Mutating a minibinder against a bacterial CoA-binding domain

The target is a bacterial CoA-binding domain-containing protein, possibly a single domain of it, with this sequence: MFHTKQMIEYGTNIVGGVTPGKGGTEVEGVPVFNTVSEAVQTTGANASVIYVPAPFAADAILEAVDAEVDLVICITEHIPVLDMVKVKRYMEGKKTRLVGKLPRCHHT

The minibinder starts from this sequence: SPKKMAEMIVKNFPDADELAEMAEKMEDPALILAVLIALAAKMVGSDLSEEEKEKMIEVMDKYLEKFEEELQ

The predicted pose of the binder on its target:
């Protein structure tokens, strides 16, 4: 709720929200898509902000990487550490940069 | 508004180290997130060197950490 509302206010360079199961809706005038690929292909975005439930966050990040966006900001909390290790390995050599959660353990 | 304030902050404090220091003092999660998004917009809208991108990412990481902290 709080997070989505704030992100929409800056939409000119960061386009489209992604929330699986809510594609075809709008939040604060920003279109919402089921997948990152759909959002990028529809909007031509250079950046993606990801706020999906923790079990789905890694896949959403990888979709953005495959779509070759320049920047991903992942806001989702408590993503499993093993998921983010896989994301980090996949992003090696890719142009996409990630803000948030790489390679962080809650313990350290 | 948080958006306008964030745009002014990013515009008036272009030094990455200063922006990171400001994050430590911020307590309003709406403003923190607004600054994070403004930094992201600046990064993707600018022709930055790899070194400059790295610094911007570090600053954005700090803002996201602070944002999460203030939501608890």
């Amino acid at each position: 709720m709080f997070h989505t509302k704030q992100m929409i206010e800056y939409g000119t360079n960061i386009v489209g929200g992604v929330t699986p199961g809510k594609g075809g809706t709008e939040v604060e005038g920003v279109p919402v898509f089921n997948t990152v690929s759909e959002a990028v292909q529809t909007t031509g975005a250079n950046a993606s902000v990801i706020y999906v439930p923790a079990p789905f966050a890694a896949d959403a990040i990888l979709e953005a990487v495959d779509a070759e966006v320049d920047l991903v900001i992942c806001i989702t909390e408590h993503i499993p550490v093993l998921d983010m290790v896989k994301v980090k390995r996949y992003m090696e050599g890719k142009k996409t940069r990630l803000v948030g959660k790489l390679p962080r353990c809650h313990h350290t | 508004s948080p958006k306008k304030m964030a745009e002014m902050i990013v515009k008036n404090f272009p030094d990455a180290d200063e922006l990171a220091e400001m994050a430590e003092k911020m307590e309003d999660p709406a403003l923190i997130l607004a600054v994070l998004i403004a930094l992201a917009a600046k990064m993707v809208g600018s022709d930055l060197s790899e070194e400059e991108k790295e610094k911007m990412i570090e600053v954005m990481d700090k803002y996201l950490e602070k944002f999460e902290e203030e939501l608890q």

All structures and effects on binding described here are inferred by computation, not observed in experiments.

The first design mutates the binder at I37L, V44I and Y63W, and the combination is predicted to be beneficial. In helix 3, I37 rests against target Y10, whereas L37 lightly brushes target V49 and I73. The larger I44 keeps the contacts of V44 with target N46 and L71 but leaves N13 and A47. Position 63, in helix 4, makes no lasting contact as either residue. These shifts do not explain the gain, and no single mutation can take the credit. The design becomes the parent sequence, the best so far, on which further mutations are made and against which they are judged.

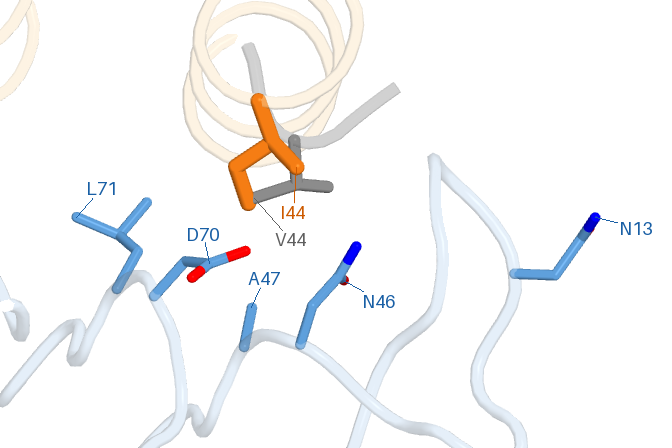
V44I beside target N13, N46, A47, D70 and L71, with the old side chain in gray, the new one in orange and target residues in blue. The close-ups each come from a single predicted structure, whose polar contacts are dashed; the discussion ignores those that don't recur across predictions.

Pairing M60P with E68R, both in helix 4, is computed to be strongly unfavorable. In the parent sequence, M60 packs against target L71 and V99, and E68 lies against the similarly charged target E77. The mutant has no reliably modelled binding position. Proline is the likelier cause, since it removes a long nonpolar side chain and lacks the backbone NH that a helix needs. The pair is discarded.

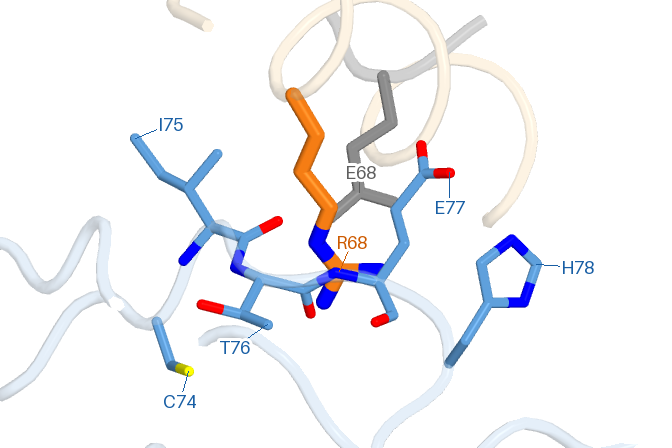
E68R near target C74, I75, T76, E77 and H78, with the variant superimposed on the earlier design's pose.

With I57M, M60I and D61E, the next design comes out far behind in the prediction. The original helix 4 residues grip one stretch of the target: I57 touches R97 and V99, M60 touches L71 and V99, and D61 hydrogen-bonds to the backbone of G100. The mutant cannot be placed with confidence. Each mutation keeps the chemical class while altering length or branching, which suggests that shape matters somewhere along this stretch. None is kept.

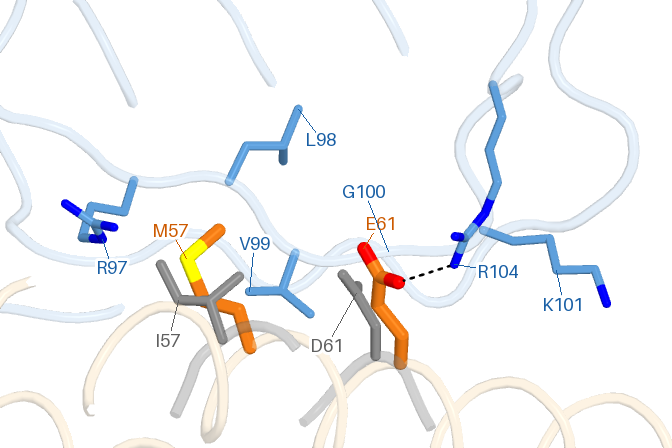
I57M and D61E alongside target R97 through K101 and R104.

A38P together with I44V is predicted to be highly deleterious. A38 has no stable contact with the target, I44 meets target N46 and L71, and no dependable complex emerges after the change. Valine at 44 was compatible with a modelled interface in the starting design, so suspicion falls on the proline, which could distort helix 3. The parent sequence stands.

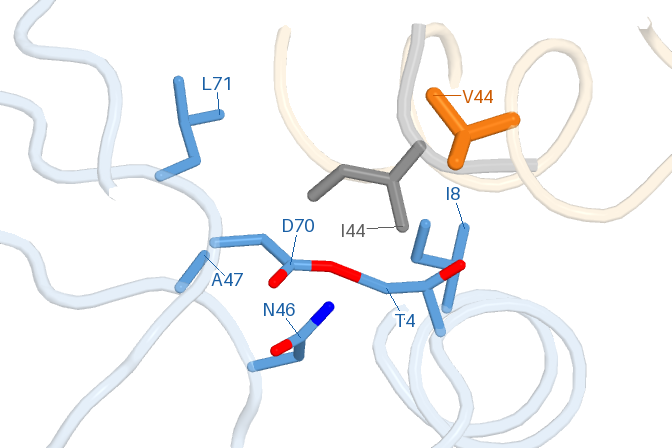
I44V with target N46, A47, D70 and L71 among the surrounding residues.

On its own, E68R is computed to be strongly favorable. The glutamate put a negative charge next to target E77. Arginine replaces it with a positive one, packs against target I75 and E77, and hydrogen-bonds to the target backbone at C74, I75 and T76. Its long reach and hydrogen-donating tip suit a loop with exposed carbonyl oxygens, so the gain probably combines relief of repulsion with new bonds. The result also points to M60P as the problem in the earlier pair. E68R joins the parent sequence.

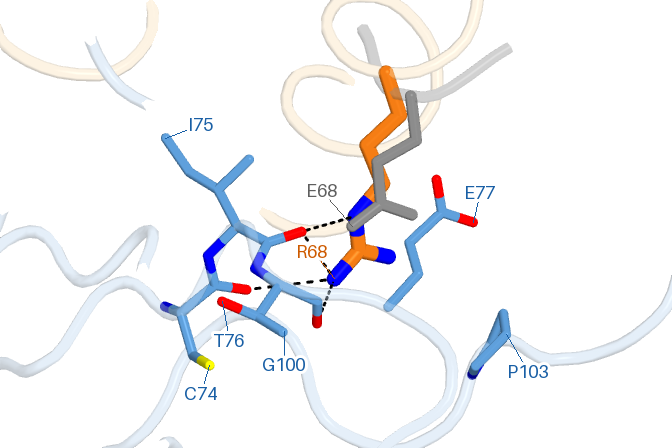
E68R near target C74, I75, T76, E77, G100 and P103.

The mutation I57V is predicted to be neutral. Isoleucine packs against target R97 and V99, while valine, one carbon shorter, reaches only R97. That extra reach appears to contribute little, and the parent sequence retains I57.

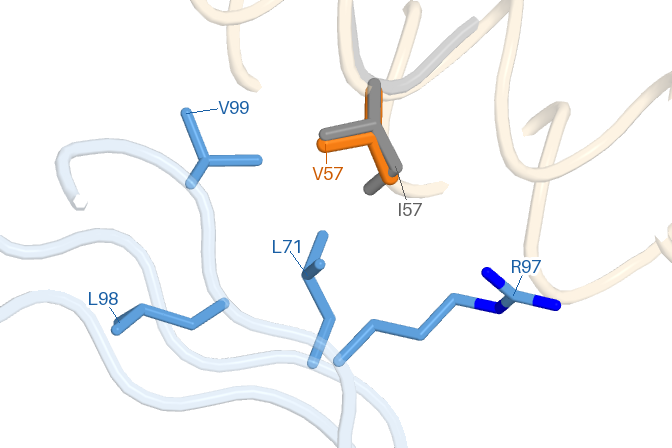
I57V beside target L71, R97, L98 and V99.

A design carrying L33N, A40T and I57M falls far behind in the prediction. In helix 3, L33 packs against target F2, but N33 merely grazes target Y51. T40 presses on target L71 and I73, which alanine scarcely reached, and M57 preserves the contacts with target R97 and V99. Elsewhere, binder A41, I44 and M60 gain target T12, A47 and I73, respectively, while binder L37 and I44 lose target E9 and D70. Placing polar groups against a largely nonpolar surface may cost more than the added packing returns, although the mutations cannot be separated. All are dropped.

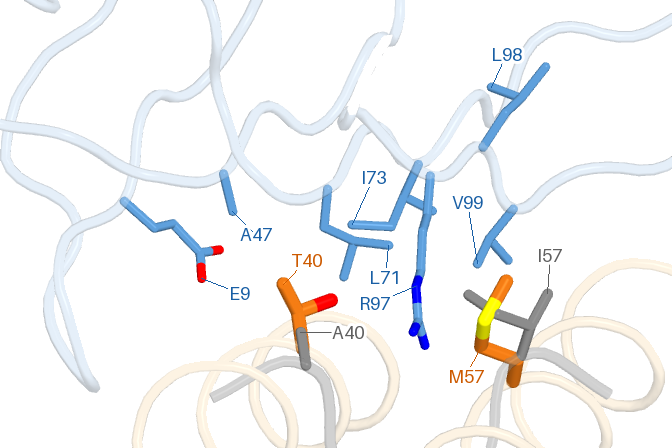
I57M and A40T near target E9, A47, L71, I73 and R97 through V99.

Reversing a helix 4 charge with E54R is computed to be neither favorable nor unfavorable. E54 formed a salt bridge with target R97 in the starting design, but in the parent sequence it hardly reaches that residue, and the same is true of R54. The position seems too peripheral for its charge to matter much. E54 stays.

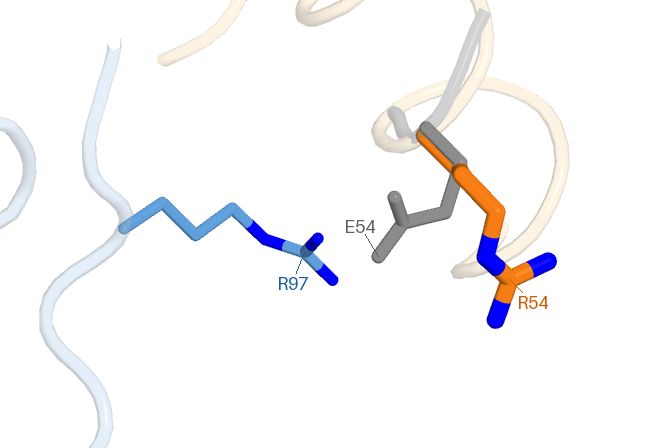
E54R and target R97.

The prediction for L33H, M43W and I57F together is deleterious. H33 exchanges packing on target F2 for a hydrogen bond to target Y51. W43, in helix 3, touches target L71 and R97 just as methionine does, and F57 spreads beyond target R97 and V99 to L71 and L98. Meanwhile, binder E50 loses its salt bridge to target R97, binder K53 loses its packing there, and binder D61 no longer bonds to target G100. The bulky rings may crowd this region enough to displace those interactions. The design is set aside.

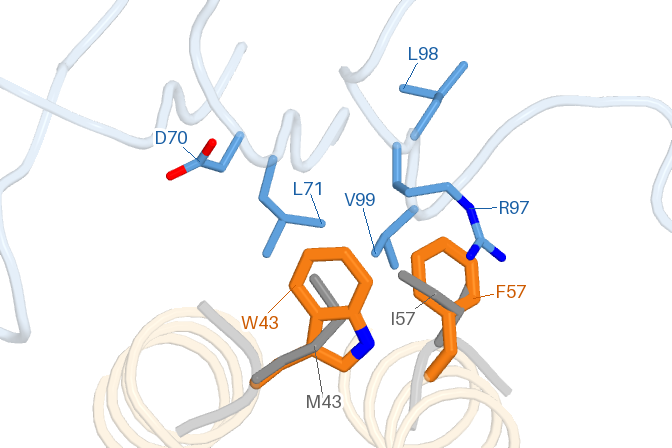
I57F and M43W beside target D70, L71, R97, L98 and V99.

Combining K3E with E54P is computed to be unfavorable. K3, in helix 1, packs against target T12 and hydrogen-bonds to N13, and the shorter, acidic E3 holds neither contact. P54 remains at the fringe of target R97, and binder M60 gains contact with target I73. The lost lysine contacts, a proline disturbing helix 4, or both could account for the result. The parent sequence is unchanged.

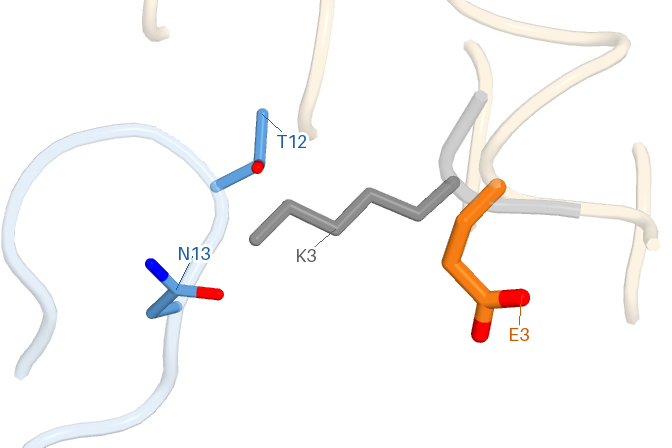
K3E near target T12 and N13.

The design with E21K and L33F comes out ahead in the prediction. Position 21, in helix 2, has no persistent target contact before or after. At 33, leucine's contact with target F2 gives way to phenylalanine packing on target V49, and binder L37 loses contact with target E9. A large nonpolar ring plausibly suits this hydrophobic patch, in keeping with the poorer designs that carried asparagine or histidine here, but an indirect contribution from K21 cannot be excluded. Both mutations enter the parent sequence.

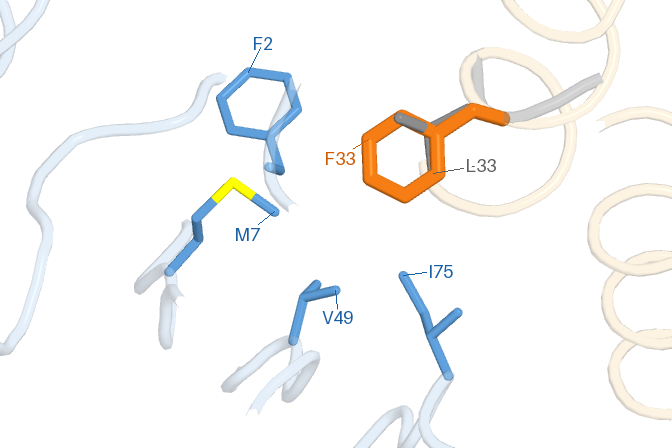
L33F among target F2, M7, V49 and I75.

L36S with Q72E is predicted to be severely deleterious. L36, in helix 3, packs against target I73, and Q72, at the binder's C terminus, just reaches target E77. The mutant yields no trustworthy binding arrangement. Serine would leave a nonpolar surface poorly covered, and glutamate would bring negative charge back toward target E77. Either could contribute, and neither is retained.

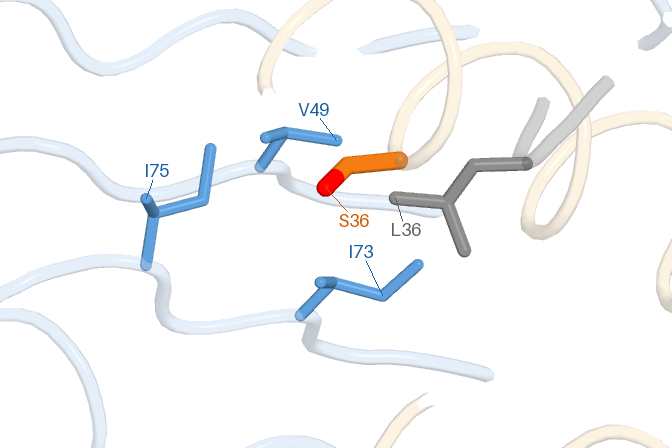
L36S near target V49, I73 and I75.

For E69K, the predicted effect is neutral. This helix 4 position makes no regular contact with the target as glutamate or lysine. Neighboring binder R68 loses its hydrogen bond to the backbone of target T76, apparently at little cost. The parent sequence keeps E69.

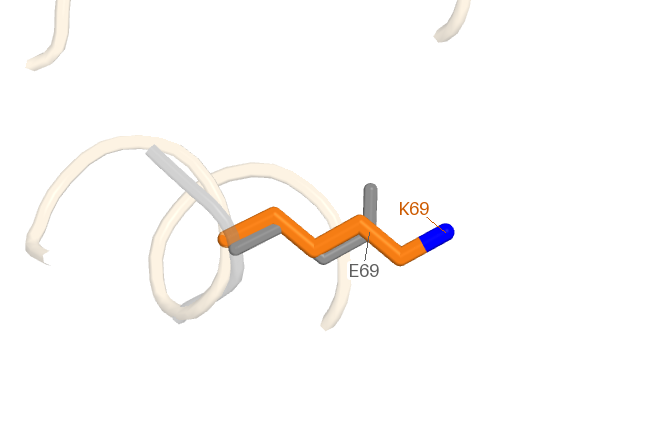
E69K, with no target residue close enough to be drawn.

The single mutation L64F is computed to be strongly unfavorable. Leucine, in helix 4, packs against target I75 and V99. Phenylalanine keeps I75 but leaves V99 for C74 and G100, while binder L71 loses its contact with target Y51. The rigid ring is probably too large for the space that leucine fills and shifts the end of the helix, so hydrophobicity alone does not seem sufficient here. L64 remains.

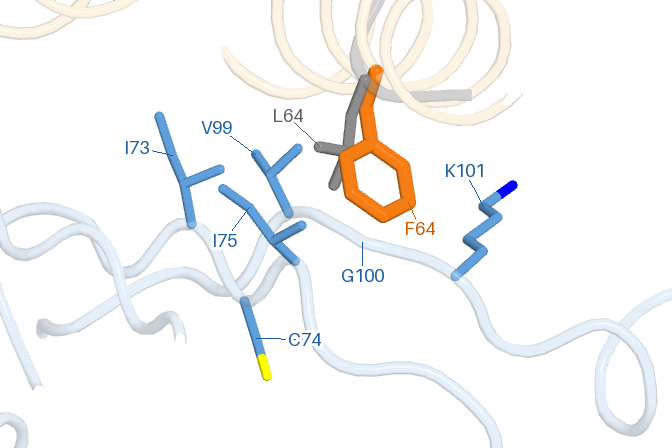
L64F amid target I73, C74, I75, V99, G100 and K101.

E7D comes out level with the parent sequence in the prediction. In helix 1, E7 hydrogen-bonds to target T12, which the shorter aspartate only skims, and binder L64 gains contact with target I73. The hydrogen bond may be worth little because water can replace it at the interface edge. The mutation is not adopted.

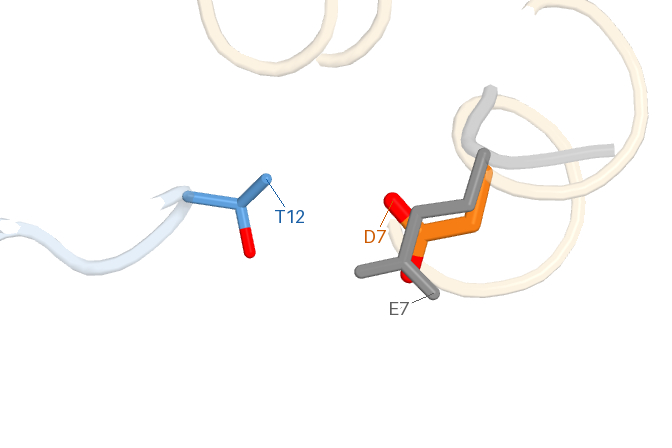
E7D and target T12.

Together, I57V, L64Y and F67Y are predicted to be highly deleterious. In the parent sequence, I57 contacts target R97 and V99, L64 contacts target I75 and V99, and F67, also in helix 4, contacts target I75. No convincing complex is modelled for the mutant. Since I57V alone was neutral in an earlier parent sequence, the tyrosines are the likelier cause. Y64 repeats the bulk of F64, and both tyrosines would bring hydroxyl groups toward nonpolar surface. The design is not carried forward.

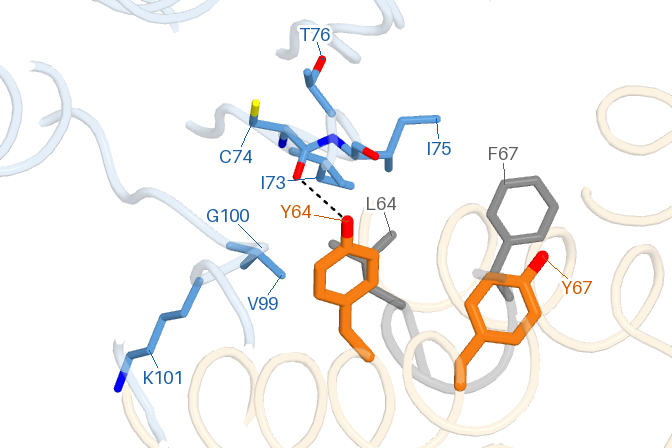
L64Y and F67Y near target I73 through T76 and V99 through K101.

The best design overall carries E21K, L33F, I37L, V44I, Y63W and E68R. It comes out far ahead of the starting design in the prediction, with a confidently modelled interface. Its sequence is: SPKKMAEMIVKNFPDADELAKMAEKMEDPALIFAVLLALAAKMIGSDLSEEEKEKMIEVMDKWLEKFREELQ

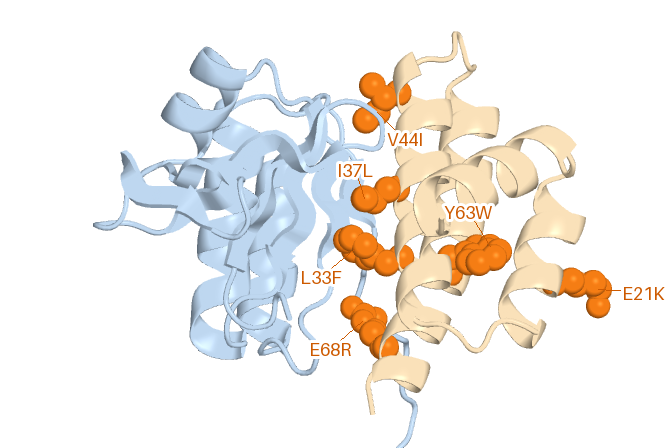
The whole final complex, with the target in pale blue, the binder in pale orange and side chains that differ from the start as orange spheres.

Against this target, the predictions favor a closely fitted nonpolar face on helices 3 and 4. Binder F33 covers target V49, L36 covers I73, M43 and M60 cover L71, and M60, L64 and F67 share V99 and I75. Position 64 does best with leucine rather than an aromatic ring, while 57 accepts isoleucine or valine. The support for F33, and for I44 beside target N46 and D70, comes only from combined mutations.

Around that face, the clearest predicted preference is arginine at binder position 68, bonding to the target backbone from C74 to T76 and complementing the acidic E77. The best design also retains binder D61 against the backbone of target G100, binder E50 paired with target R97, and binder K3 at target N13, though none was mutated alone. Binder positions 7, 54 and 69 tolerate some change. The predictions argue against negative charge near target E77 and extra bulk at 64 and, less directly, against prolines within helices, polar residues at 33, 36 or 40, and large rings crowded around target R97.